Designing a Minibinder Against a Poly A Polymerase Head Domain Protein

The target is a Poly A polymerase head domain-containing protein from Liquorilactobacillus satsumensis, and the sequence shown may be one domain of it.

Target sequence: MQYEKELITLVKRTPEFTEIFHILDSYQLGKALICGGALRDLVWNTLSKQPTSLLRGNIDVLYGDSAETYEQLLTRRALLGQCHSKYLWNLQNVVLNNSQTRQPFGKTPEEALTTLPETCSAVAITFEAGTFKILAPFGLQDLFNMEVHPTPRFIKDSDLLNQFKRRSALKGWEQRWPVTFFAD

Starting binder, 69 residues: MSEEDRKHLELLEEVLKEYPESHYLRKLYYRVKYEGEKFTKVEKEFIDDLVEEVKNGENKDAYILFIDG

Here is the predicted structure of the unmutated complex.
């Protein structure tokens, strides 16, 4: 996969990712995916020669736990926020979500990754046996070319395409990085 | 600050009580409250929508509030 080695190198040079995965493992989330802004911002800050820090944005965590109730999710979320307040945790148990909540959903975290709004955000890492692995169902080219494209789910549904455009207008990424937006 | 911007700043303070961990909302608040920027039309509409979502016990905007990706 093009740019895979470059992304792995950046992740390895960012010690917070190892810390984050060790914390997640202590909550039985060691196999979760970290996705979205943590990786995208790391890449875009690096390419534009800006400081990199995971402390300035959400840590988006996708996992699947069919035994977890919504109440247990809220408890786990609260414990992470209280005990590890250094990071802004966003826990998403993808099997508890659905298409109506505008949250990542699917039978697996890998499937749920494809439901994100942008191809540059549909990028994740896992940490298994001391090794980082990259997941990018739409590739890494849009991310590394600084291009913001809607994912297939957001192209195919006019309401979701409008939400993609609203999110793009509200996030203001073009104020921080030289990105180009595409609506097709 | 315009009266409309002051109203939306107050509404944003109330929404922040519901979503205190939203990086997006905290940045928006800081920009307007402490840096003297104005809300855009889209930002005002979004704040109005969030107020309604909170009243109804809904969370339709997770892609904006929490998935900062």
């Amino acid at each position: 996969m093009q740019y895979e080695k470059e992304l792995i190198t950046l992740v390895k040079r960012t010690p917070e990712f190892t810390e984050i995965f060790h914390i997640l493992d202590s909550y039985q989330l060691g196999k979760a995916l970290i996705c979205g802004g943590a990786l995208r911002d790391l890449v875009w800050n690096t390419l534009s020669k800006q400081p990199t820090s995971l402390l300035r944005g959400n840590i988006d965590v996708l996992y699947g736990d069919s035994a977890e109730t919504y109440e247990q999710l809220l408890t786990r979320r609260a414990l992470l926020g209280q005990c590890h307040s250094k990071y802004l945790w966003n826990l998403q148990n993808v099997v508890l979500n659905n298409s109506q909540t505008r949250q990542p959903f699917g039978k697996t975290p890998e499937e749920a990754l494809t439901t994100l709004p942008e191809t540059c955000s549909a990028v994740a890492i896992t940490f298994e046996a001391g090794t980082f692995k990259i997941l990018a169902p739409f590739g890494l080219q849009d991310l590394f070319n600084m291009e913001v494209h809607p994912t297939p789910r957001f192209i195919k549904d006019s309401d979701l395409l409008n939400q993609f455009k609203r999110r793009s207008a509200l996030k203001g990424w073009e104020q921080r990085w030289p990105v180009t937006f595409f609506a097709d | 600050m315009s009266e409309e911007d002051r109203k939306h700043l107050e509404l944003l303070e109330e929404v922040l009580k519901e979503y205190p961990e939203s990086h997006y909302l905290r940045k928006l608040y800081y920009r307007v409250k402490y840096e003297g920027e104005k809300f855009t039309k889209v930002e005002k509409e979004f704040i109005d929508d969030l107020v309604e979502e909170v009243k109804n016990g809904e969370n339709k905007d997770a892609y904006i509030l929490f998935i900062d990706g």

Nothing here has been tested at the bench: the structures, and every effect on binding, are a model's predictions. We begin with the site. In the starting model, the binder's third and fourth helices and its C-terminal tail do most of the touching. On helix 3, Val42 and Phe46 lie against the target's Leu170, while Asp49 forms a salt bridge with the target's Arg166. On helix 4, Tyr63 reaches the target's Gln103, Phe154 and Arg153, and Ile67 meets Leu116. In the tail, Asp68 pairs with the target's Lys171. On helix 2, His23 rests on Leu88. So the surface mixes greasy patches with positive charges. We take one trial at a time, always against the best design so far, the parent.

1. We start on helix 3, with phenylalanine 46 to glutamine, joined by asparagine 59 to lysine in a loop. Phe46 lies on the target's Arg166 and Leu170; Asn59 only grazes Thr101. If the binder carried both substitutions, would its predicted binding get stronger? No, it would weaken instead, and by a large margin. The model no longer settles on a trustworthy placement, so there are no new contacts to read. Trading a greasy ring for a polar amide beside Leu170 may contribute, but the pair is not separated. The parent stays the starting design.

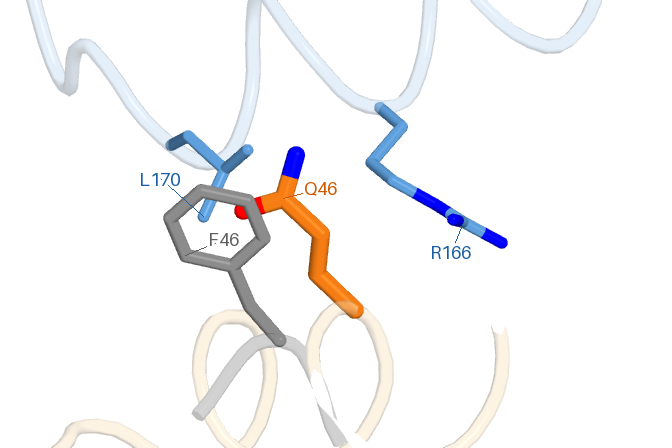
Close-up of phenylalanine 46 to glutamine, with the old side chain in gray, the new one in orange, and the target's Arg166 and Leu170 in blue. Each close-up shows one of several predicted models, with close polar atoms joined by dashes; the discussion ignores those that don't recur across predictions.

2. Now three substitutions on the starting design: phenylalanine 46 to isoleucine, tyrosine 63 to phenylalanine, and isoleucine 67 to glutamine. We know Phe46's neighbors. Tyr63 packs against the target's Gln103 and Phe154 and hydrogen-bonds to Arg153; Ile67 packs on Leu116, and its backbone bonds to Arg167. Would the trio be a gain or a loss for predicted binding? A loss, and a large one. Again the computed placement is unreliable. Glutamine 67 puts a polar group where a greasy one met Leu116, a possible cause, though any of the three could be responsible. The parent is unchanged.

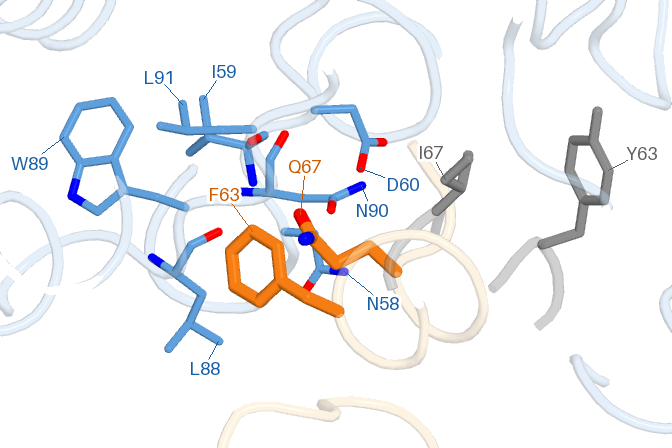
Close-up of tyrosine 63 to phenylalanine and isoleucine 67 to glutamine, laid onto the earlier design's pose, with the target's Asn58, Ile59, Asp60, Leu88, Trp89, Asn90 and Leu91.

3. Next come aspartate 49 to asparagine, leucine 65 to glutamine, and isoleucine 67 to valine. Asp49 holds its salt bridge to the target's Arg166, Leu65 has no steady target contact, and Ile67 sits on Leu116. Is this a neutral change as far as predicted binding goes? No, it's detrimental, and severely so. No dependable pose emerges. Asparagine carries no charge, so it cannot keep the salt bridge with Arg166; that may matter, but the three are never tested apart. The starting design remains the parent.

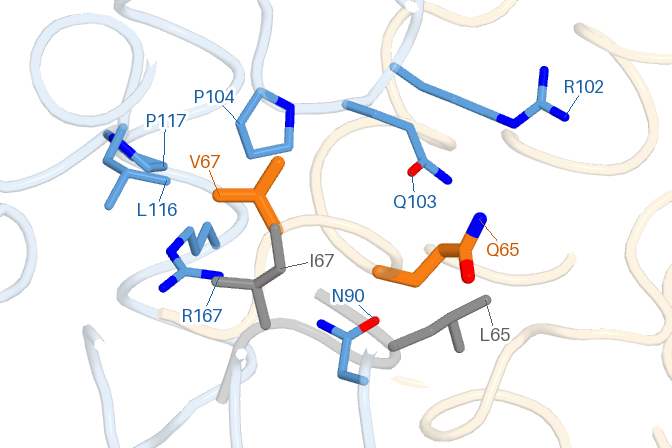
Close-up of isoleucine 67 to valine and leucine 65 to glutamine, with the target's Asn90, Arg102, Gln103, Pro104, Leu116, Pro117 and Arg167.

4. We turn to helix 2, with histidine 23 to asparagine, and again to the loop, with asparagine 59 to histidine. His23 packs on the target's Leu88; Asn59 still only grazes Thr101. Is this variant worse at predicted binding than the parent? No, it's better. Asn23 now packs against and hydrogen-bonds to the target's Asn58, while His59 touches Thr101 as lightly as before. Elsewhere, Lys27 gains a hydrogen bond to the backbone of Arg56, and the backbone of Phe66 gains one to Asn90. A small amide plausibly suits this polar spot, though the pair shares the credit. Both substitutions are carried forward.

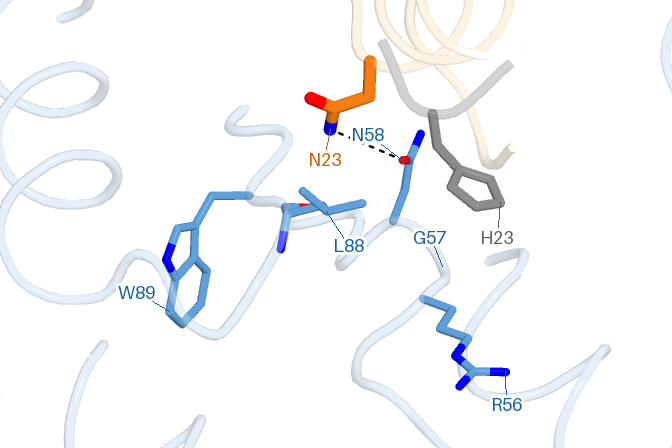
Close-up of histidine 23 to asparagine, with the target's Arg56, Gly57, Asn58, Leu88 and Trp89.

5. On this new parent, we try glutamate 53 to aspartate, aspartate 61 to tyrosine, and isoleucine 67 to phenylalanine. Glu53, on helix 3, has no steady target contact. Asp61, in the loop before helix 4, forms a salt bridge with the target's Arg166. Ile67 packs on Pro104 and Leu116. If the binder carried all three, would its predicted binding get stronger? Yes, it would, even though Asp61's salt bridge disappears and Tyr61 merely brushes Gln163 and Arg166. Phe67 spreads over Asp60, Leu116, Pro117, Ser121 and Arg167. A larger greasy ring covering more surface is a likely reason, but the trio is not separated. All three join the parent.

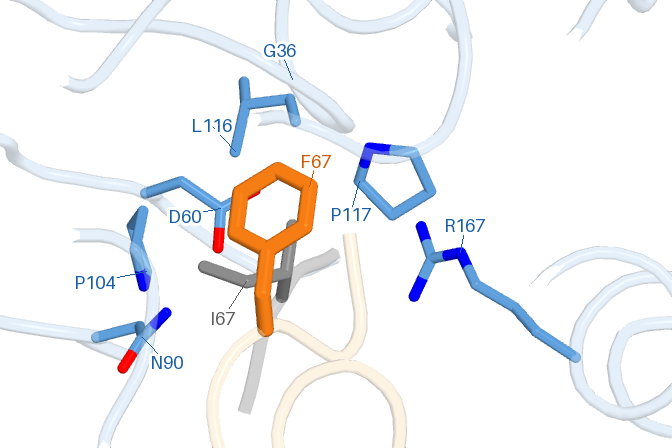
Close-up of isoleucine 67 to phenylalanine, with the target's Gly36, Asp60, Asn90, Pro104, Leu116, Pro117 and Arg167.

6. Back to two familiar positions: asparagine 23 to glutamine and histidine 59 to methionine. In the parent, Asn23 hydrogen-bonds to the target's Asn58 and to the backbone of Trp89, and packs on Leu88; His59 packs on Thr101. Would the pair be a gain or a loss for predicted binding? Neither one. Gln23 keeps both hydrogen bonds and moves its packing to Asn90, while Met59 has only a glancing touch on Thr101. Glutamine carries the same amide as asparagine, which probably explains why little changes there. The parent stays as it is.

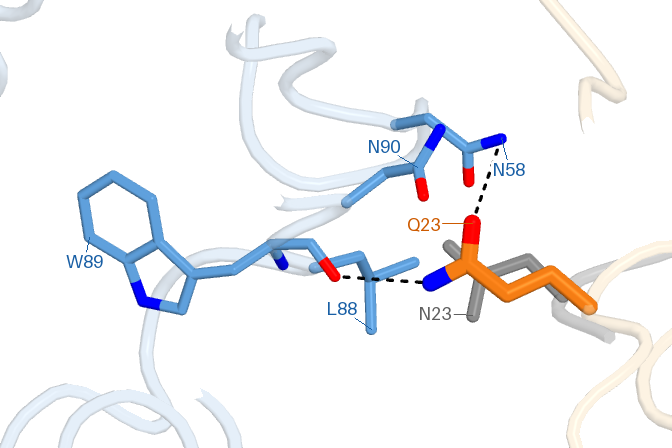
Close-up of asparagine 23 to glutamine, with the target's Asn58, Leu88, Trp89 and Asn90.

7. A single substitution at the very end of the chain: glycine 69 to alanine. The backbone of Gly69 hydrogen-bonds to the target's Arg40 and Asn58. Is this a neutral change for predicted binding? No, it's detrimental. Yet Ala69 packs on Gly36, and its backbone bonds to Arg40, Arg167 and Lys171, so the contacts at this position do not explain the drop. Asn23 loses its hydrogen bonds to Asn58 and Trp89, which may be part of the cost. The parent keeps its glycine.

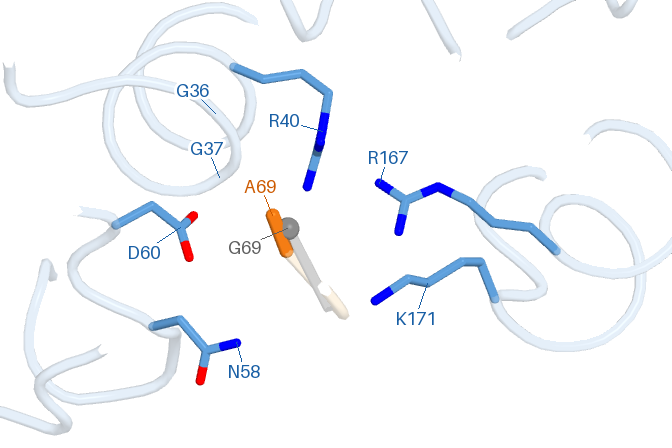
Close-up of glycine 69 to alanine, with the target's Gly36, Gly37, Arg40, Asn58, Asp60, Arg167 and Lys171.

8. Another single substitution, at the start of helix 4: alanine 62 to leucine. Ala62 packs on the target's Gln103. Is this variant worse at predicted binding than the parent? No, it's better. Leu62 packs on Arg102 and Pro104, and its backbone hydrogen-bonds to Gln163. Nearby, Glu18 gains a salt bridge with Arg102, and Glu21 exchanges Arg102 for Arg77. The longer greasy side chain probably covers surface that alanine cannot reach. Leucine 62 enters the parent.

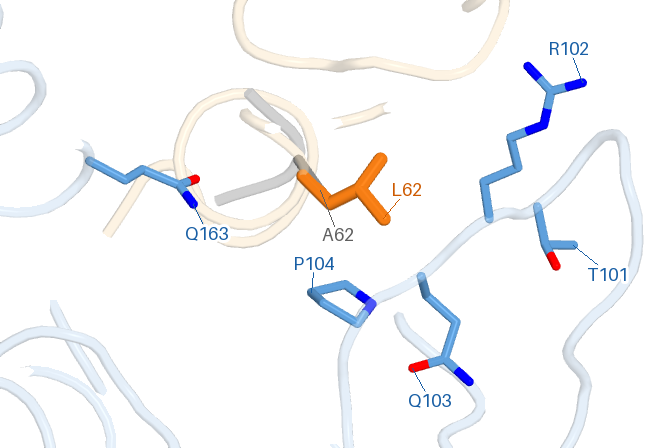
Close-up of alanine 62 to leucine, with the target's Thr101, Arg102, Gln103, Pro104 and Gln163.

9. Three charged residues change together: glutamate 21 to isoleucine, glutamate 43 to isoleucine, and lysine 60 to leucine. Glu21 packs on the target's Leu74 and forms a salt bridge with Arg77. Glu43 just reaches Leu170, and the backbone of Lys60 bonds to Gln163. If the binder carried all three, would its predicted binding get stronger? No, it would weaken greatly, with no placement the model can vouch for. Isoleucine offers no charge to partner Arg77, a plausible part of the loss, though the three stay entangled. The parent is unchanged.

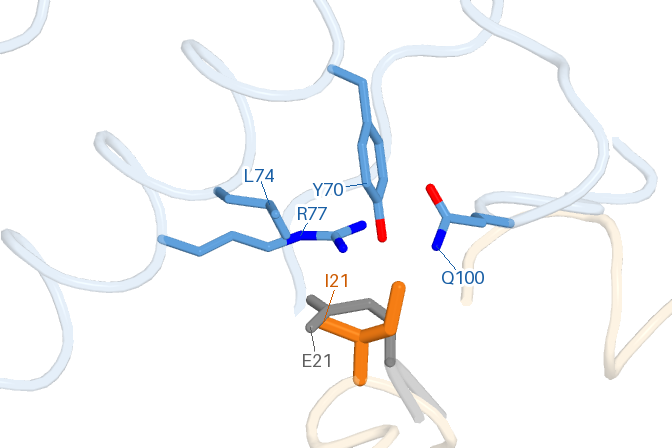
Close-up of glutamate 21 to isoleucine, laid onto the earlier design's pose, with the target's Tyr70, Leu74, Arg77 and Gln100.

10. Does position 62 need leucine's full length? We try leucine 62 to valine alone, giving up a residue that packs on the target's Arg102 and Pro104. Would it be a gain or a loss for predicted binding? A loss. Val62 packs on Thr101 instead, and the backbone bond to Gln163 goes. Glu18's salt bridge with Arg102 disappears too. Valine is shorter, so it likely covers less of this patch. Leucine stays in the parent.

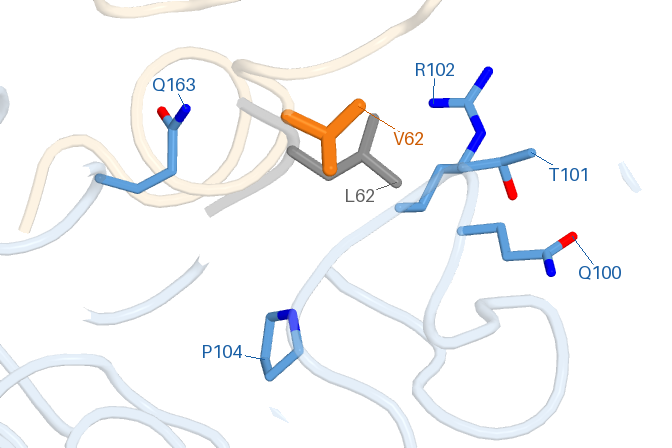
Close-up of leucine 62 to valine, with the target's Gln100, Thr101, Arg102, Pro104 and Gln163.

11. Now tyrosine 24 to threonine, leucine 62 to alanine, and tyrosine 63 to phenylalanine. Tyr24 hardly meets the target's Leu170. Tyr63 is far busier: it packs from Pro104 to Pro117 and against Phe154, and hydrogen-bonds to Thr115, Arg153 and the backbone of Pro104. Is the trio neutral for predicted binding? No, it's detrimental. Phe63 still packs on Arg102, Gln103, Pro117 and Phe154, but its hydrogen bonds are gone, and Ala62 makes only slight contact. Phenylalanine lacks tyrosine's hydroxyl, a likely contributor, though the blame remains shared. The parent stands.

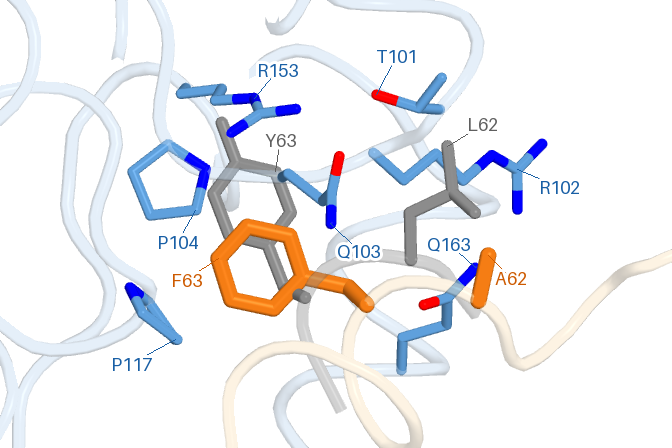
Close-up of tyrosine 63 to phenylalanine and leucine 62 to alanine, with the target's Thr101, Arg102, Gln103, Pro104, Pro117, Arg153 and Gln163.

12. Asparagine 23 to aspartate is tested alone. Asn23 now packs on and hydrogen-bonds to the target's Asn90, and also bonds to the backbone of Trp89. Is this variant worse at predicted binding than the parent? Yes, worse. Asp23 keeps no steady target contact. Aspartate replaces a neutral amide with a negative charge, which seems a poor substitute here. Asparagine stays.

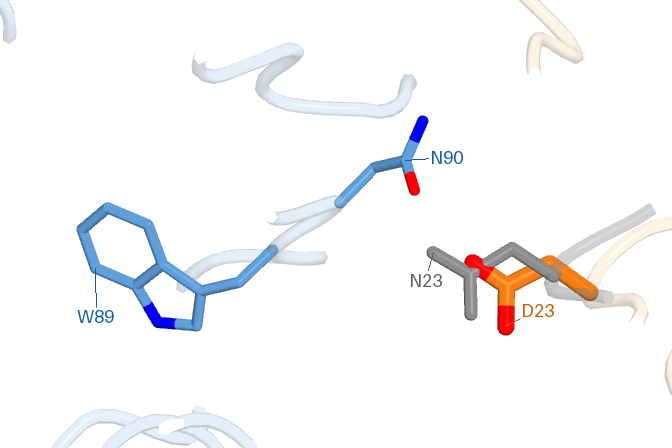
Close-up of asparagine 23 to aspartate, with the target's Trp89 and Asn90.

13. Position 46 finally gets a trial of its own: phenylalanine 46 to arginine, where Phe46 still packs on the target's Arg166 and Leu170. If the binder carried it, would its predicted binding get stronger? No, it would weaken dramatically, and the modelled placement becomes unreliable. The new side chain brings a positive charge towards Arg166, also positive, and gives up the greasy ring; both probably hurt. Phenylalanine stays in the parent.

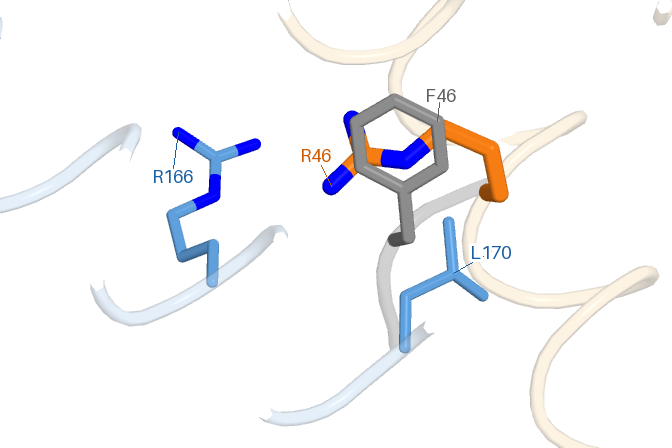
Close-up of phenylalanine 46 to arginine, with the target's Arg166 and Leu170.

14. Three more on the same parent: tyrosine 61 to lysine, leucine 62 to aspartate, and phenylalanine 67 to tryptophan. Tyr61 brushes the target's Gln163 and Arg166, Leu62 packs on Arg102 and Pro104, and Phe67 covers a patch from Gly36 to Leu116 and Arg167. Would the trio be a gain or a loss for predicted binding? A loss, and a large one. The whole pose shifts. Trp67 finds Cys35, Leu62, Gln92 and Pro104 on the target, but Asp62 barely registers. Swapping greasy leucine for a charge may be costly, though no single substitution can be blamed. The parent remains.

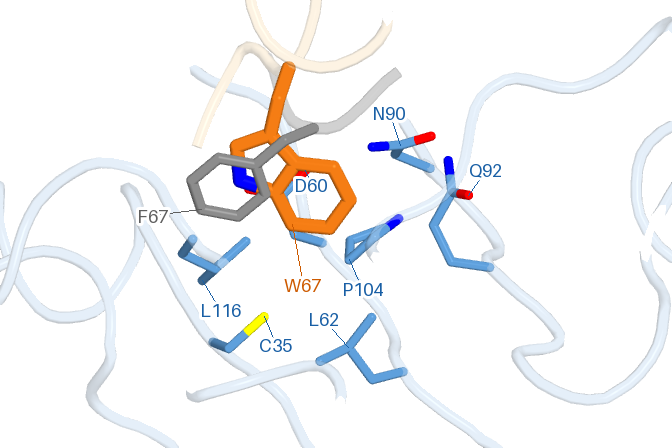
Close-up of phenylalanine 67 to tryptophan, with the target's Cys35, Asp60, Leu62, Asn90, Gln92, Pro104 and Leu116.

15. Next, glutamate 18 to glutamine, on helix 1, with lysine 27 to arginine, on helix 2. Glu18 forms a salt bridge with the target's Arg102, and Lys27 hydrogen-bonds to Asn58. Is the pair a neutral change for predicted binding? Yes, neutral. Gln18 loses the salt bridge, while Arg27 keeps its hydrogen bond and adds packing on Leu88. The loss and the gain may offset each other. The parent is not replaced.

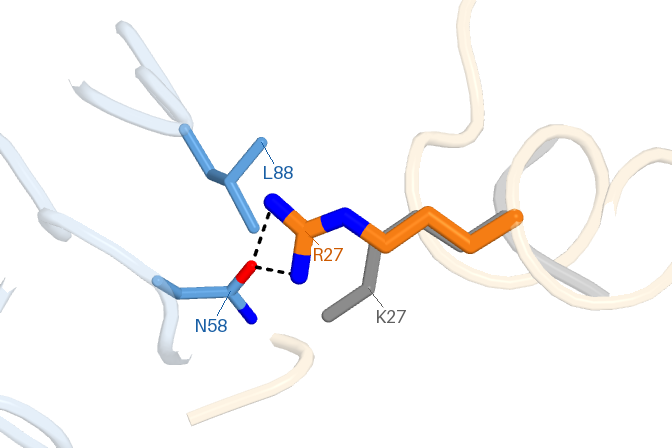
Close-up of lysine 27 to arginine, with the target's Asn58 and Leu88.

16. Lastly, tyrosine 61 to threonine with glycine 69 to asparagine. Tyr61 makes its light contacts with the target's Gln163 and Arg166, and the backbone of Gly69 bonds to Arg40. Is this variant worse at predicted binding than the parent? Yes, much worse. The pose shifts, and although Asn69 packs on Gly37, Gly57 and Asn58, Glu18 loses its salt bridge with Arg102. Added bulk at position 69 may be unwelcome, as alanine also did worse there, but threonine 61 shares the blame. The parent survives.

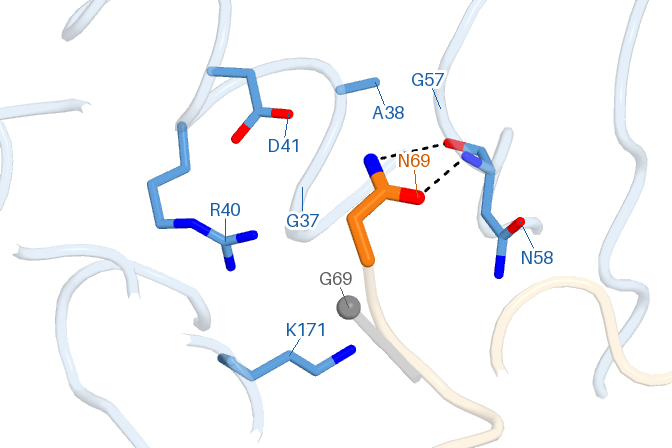
Close-up of glycine 69 to asparagine, with the target's Gly37, Ala38, Arg40, Asp41, Gly57, Asn58 and Lys171.

The best design is therefore the parent reached in trial 8. It carries asparagine 23, aspartate 53, histidine 59, tyrosine 61, leucine 62 and phenylalanine 67, and is predicted to bind far better than the start.

Final binder: MSEEDRKHLELLEEVLKEYPESNYLRKLYYRVKYEGEKFTKVEKEFIDDLVEDVKNGEHKYLYILFFDG

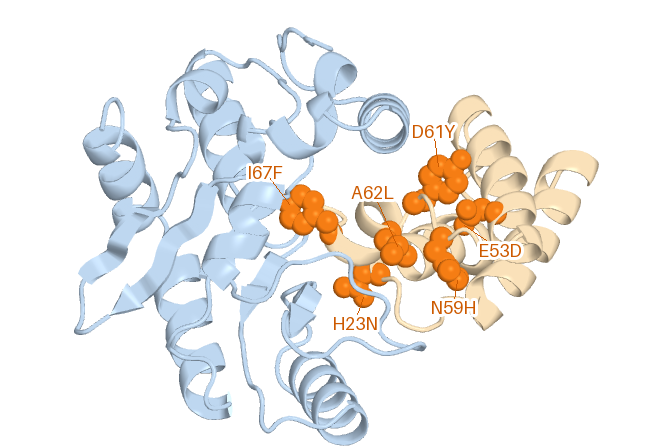
The whole final complex, with the target in pale blue, the binder in pale orange, and the side chains that differ from the start as orange spheres.

What does this target want from a binder? The predictions favor a greasy core with polar contacts around it. Position 62 gives the clearest lesson: leucine, set against the target's Arg102 and Pro104, beats both alanine and valine in single swaps. Position 46 favors phenylalanine against Leu170, and arginine there is strongly disfavored. Position 67 appears to favor phenylalanine, although each substitution there came with others.

Position 23 favors a neutral amide near the target's Trp89 and Asn90; aspartate alone does worse, while glutamine, tried alongside another change, holds level. Tyr63 offers both a ring and a hydroxyl, and keeping it looks prudent, though it was never tested alone. The same caution covers the negative charges of Asp49 and Glu21, facing Arg166 and Arg77. Glu18's salt bridge may be less essential, since the pair that removed it broke even. At position 69, glycine is the safer choice.

What the predictions advise against, then, is positive charge beside Arg166, shortened side chains at position 62, and added bulk at the C-terminal glycine.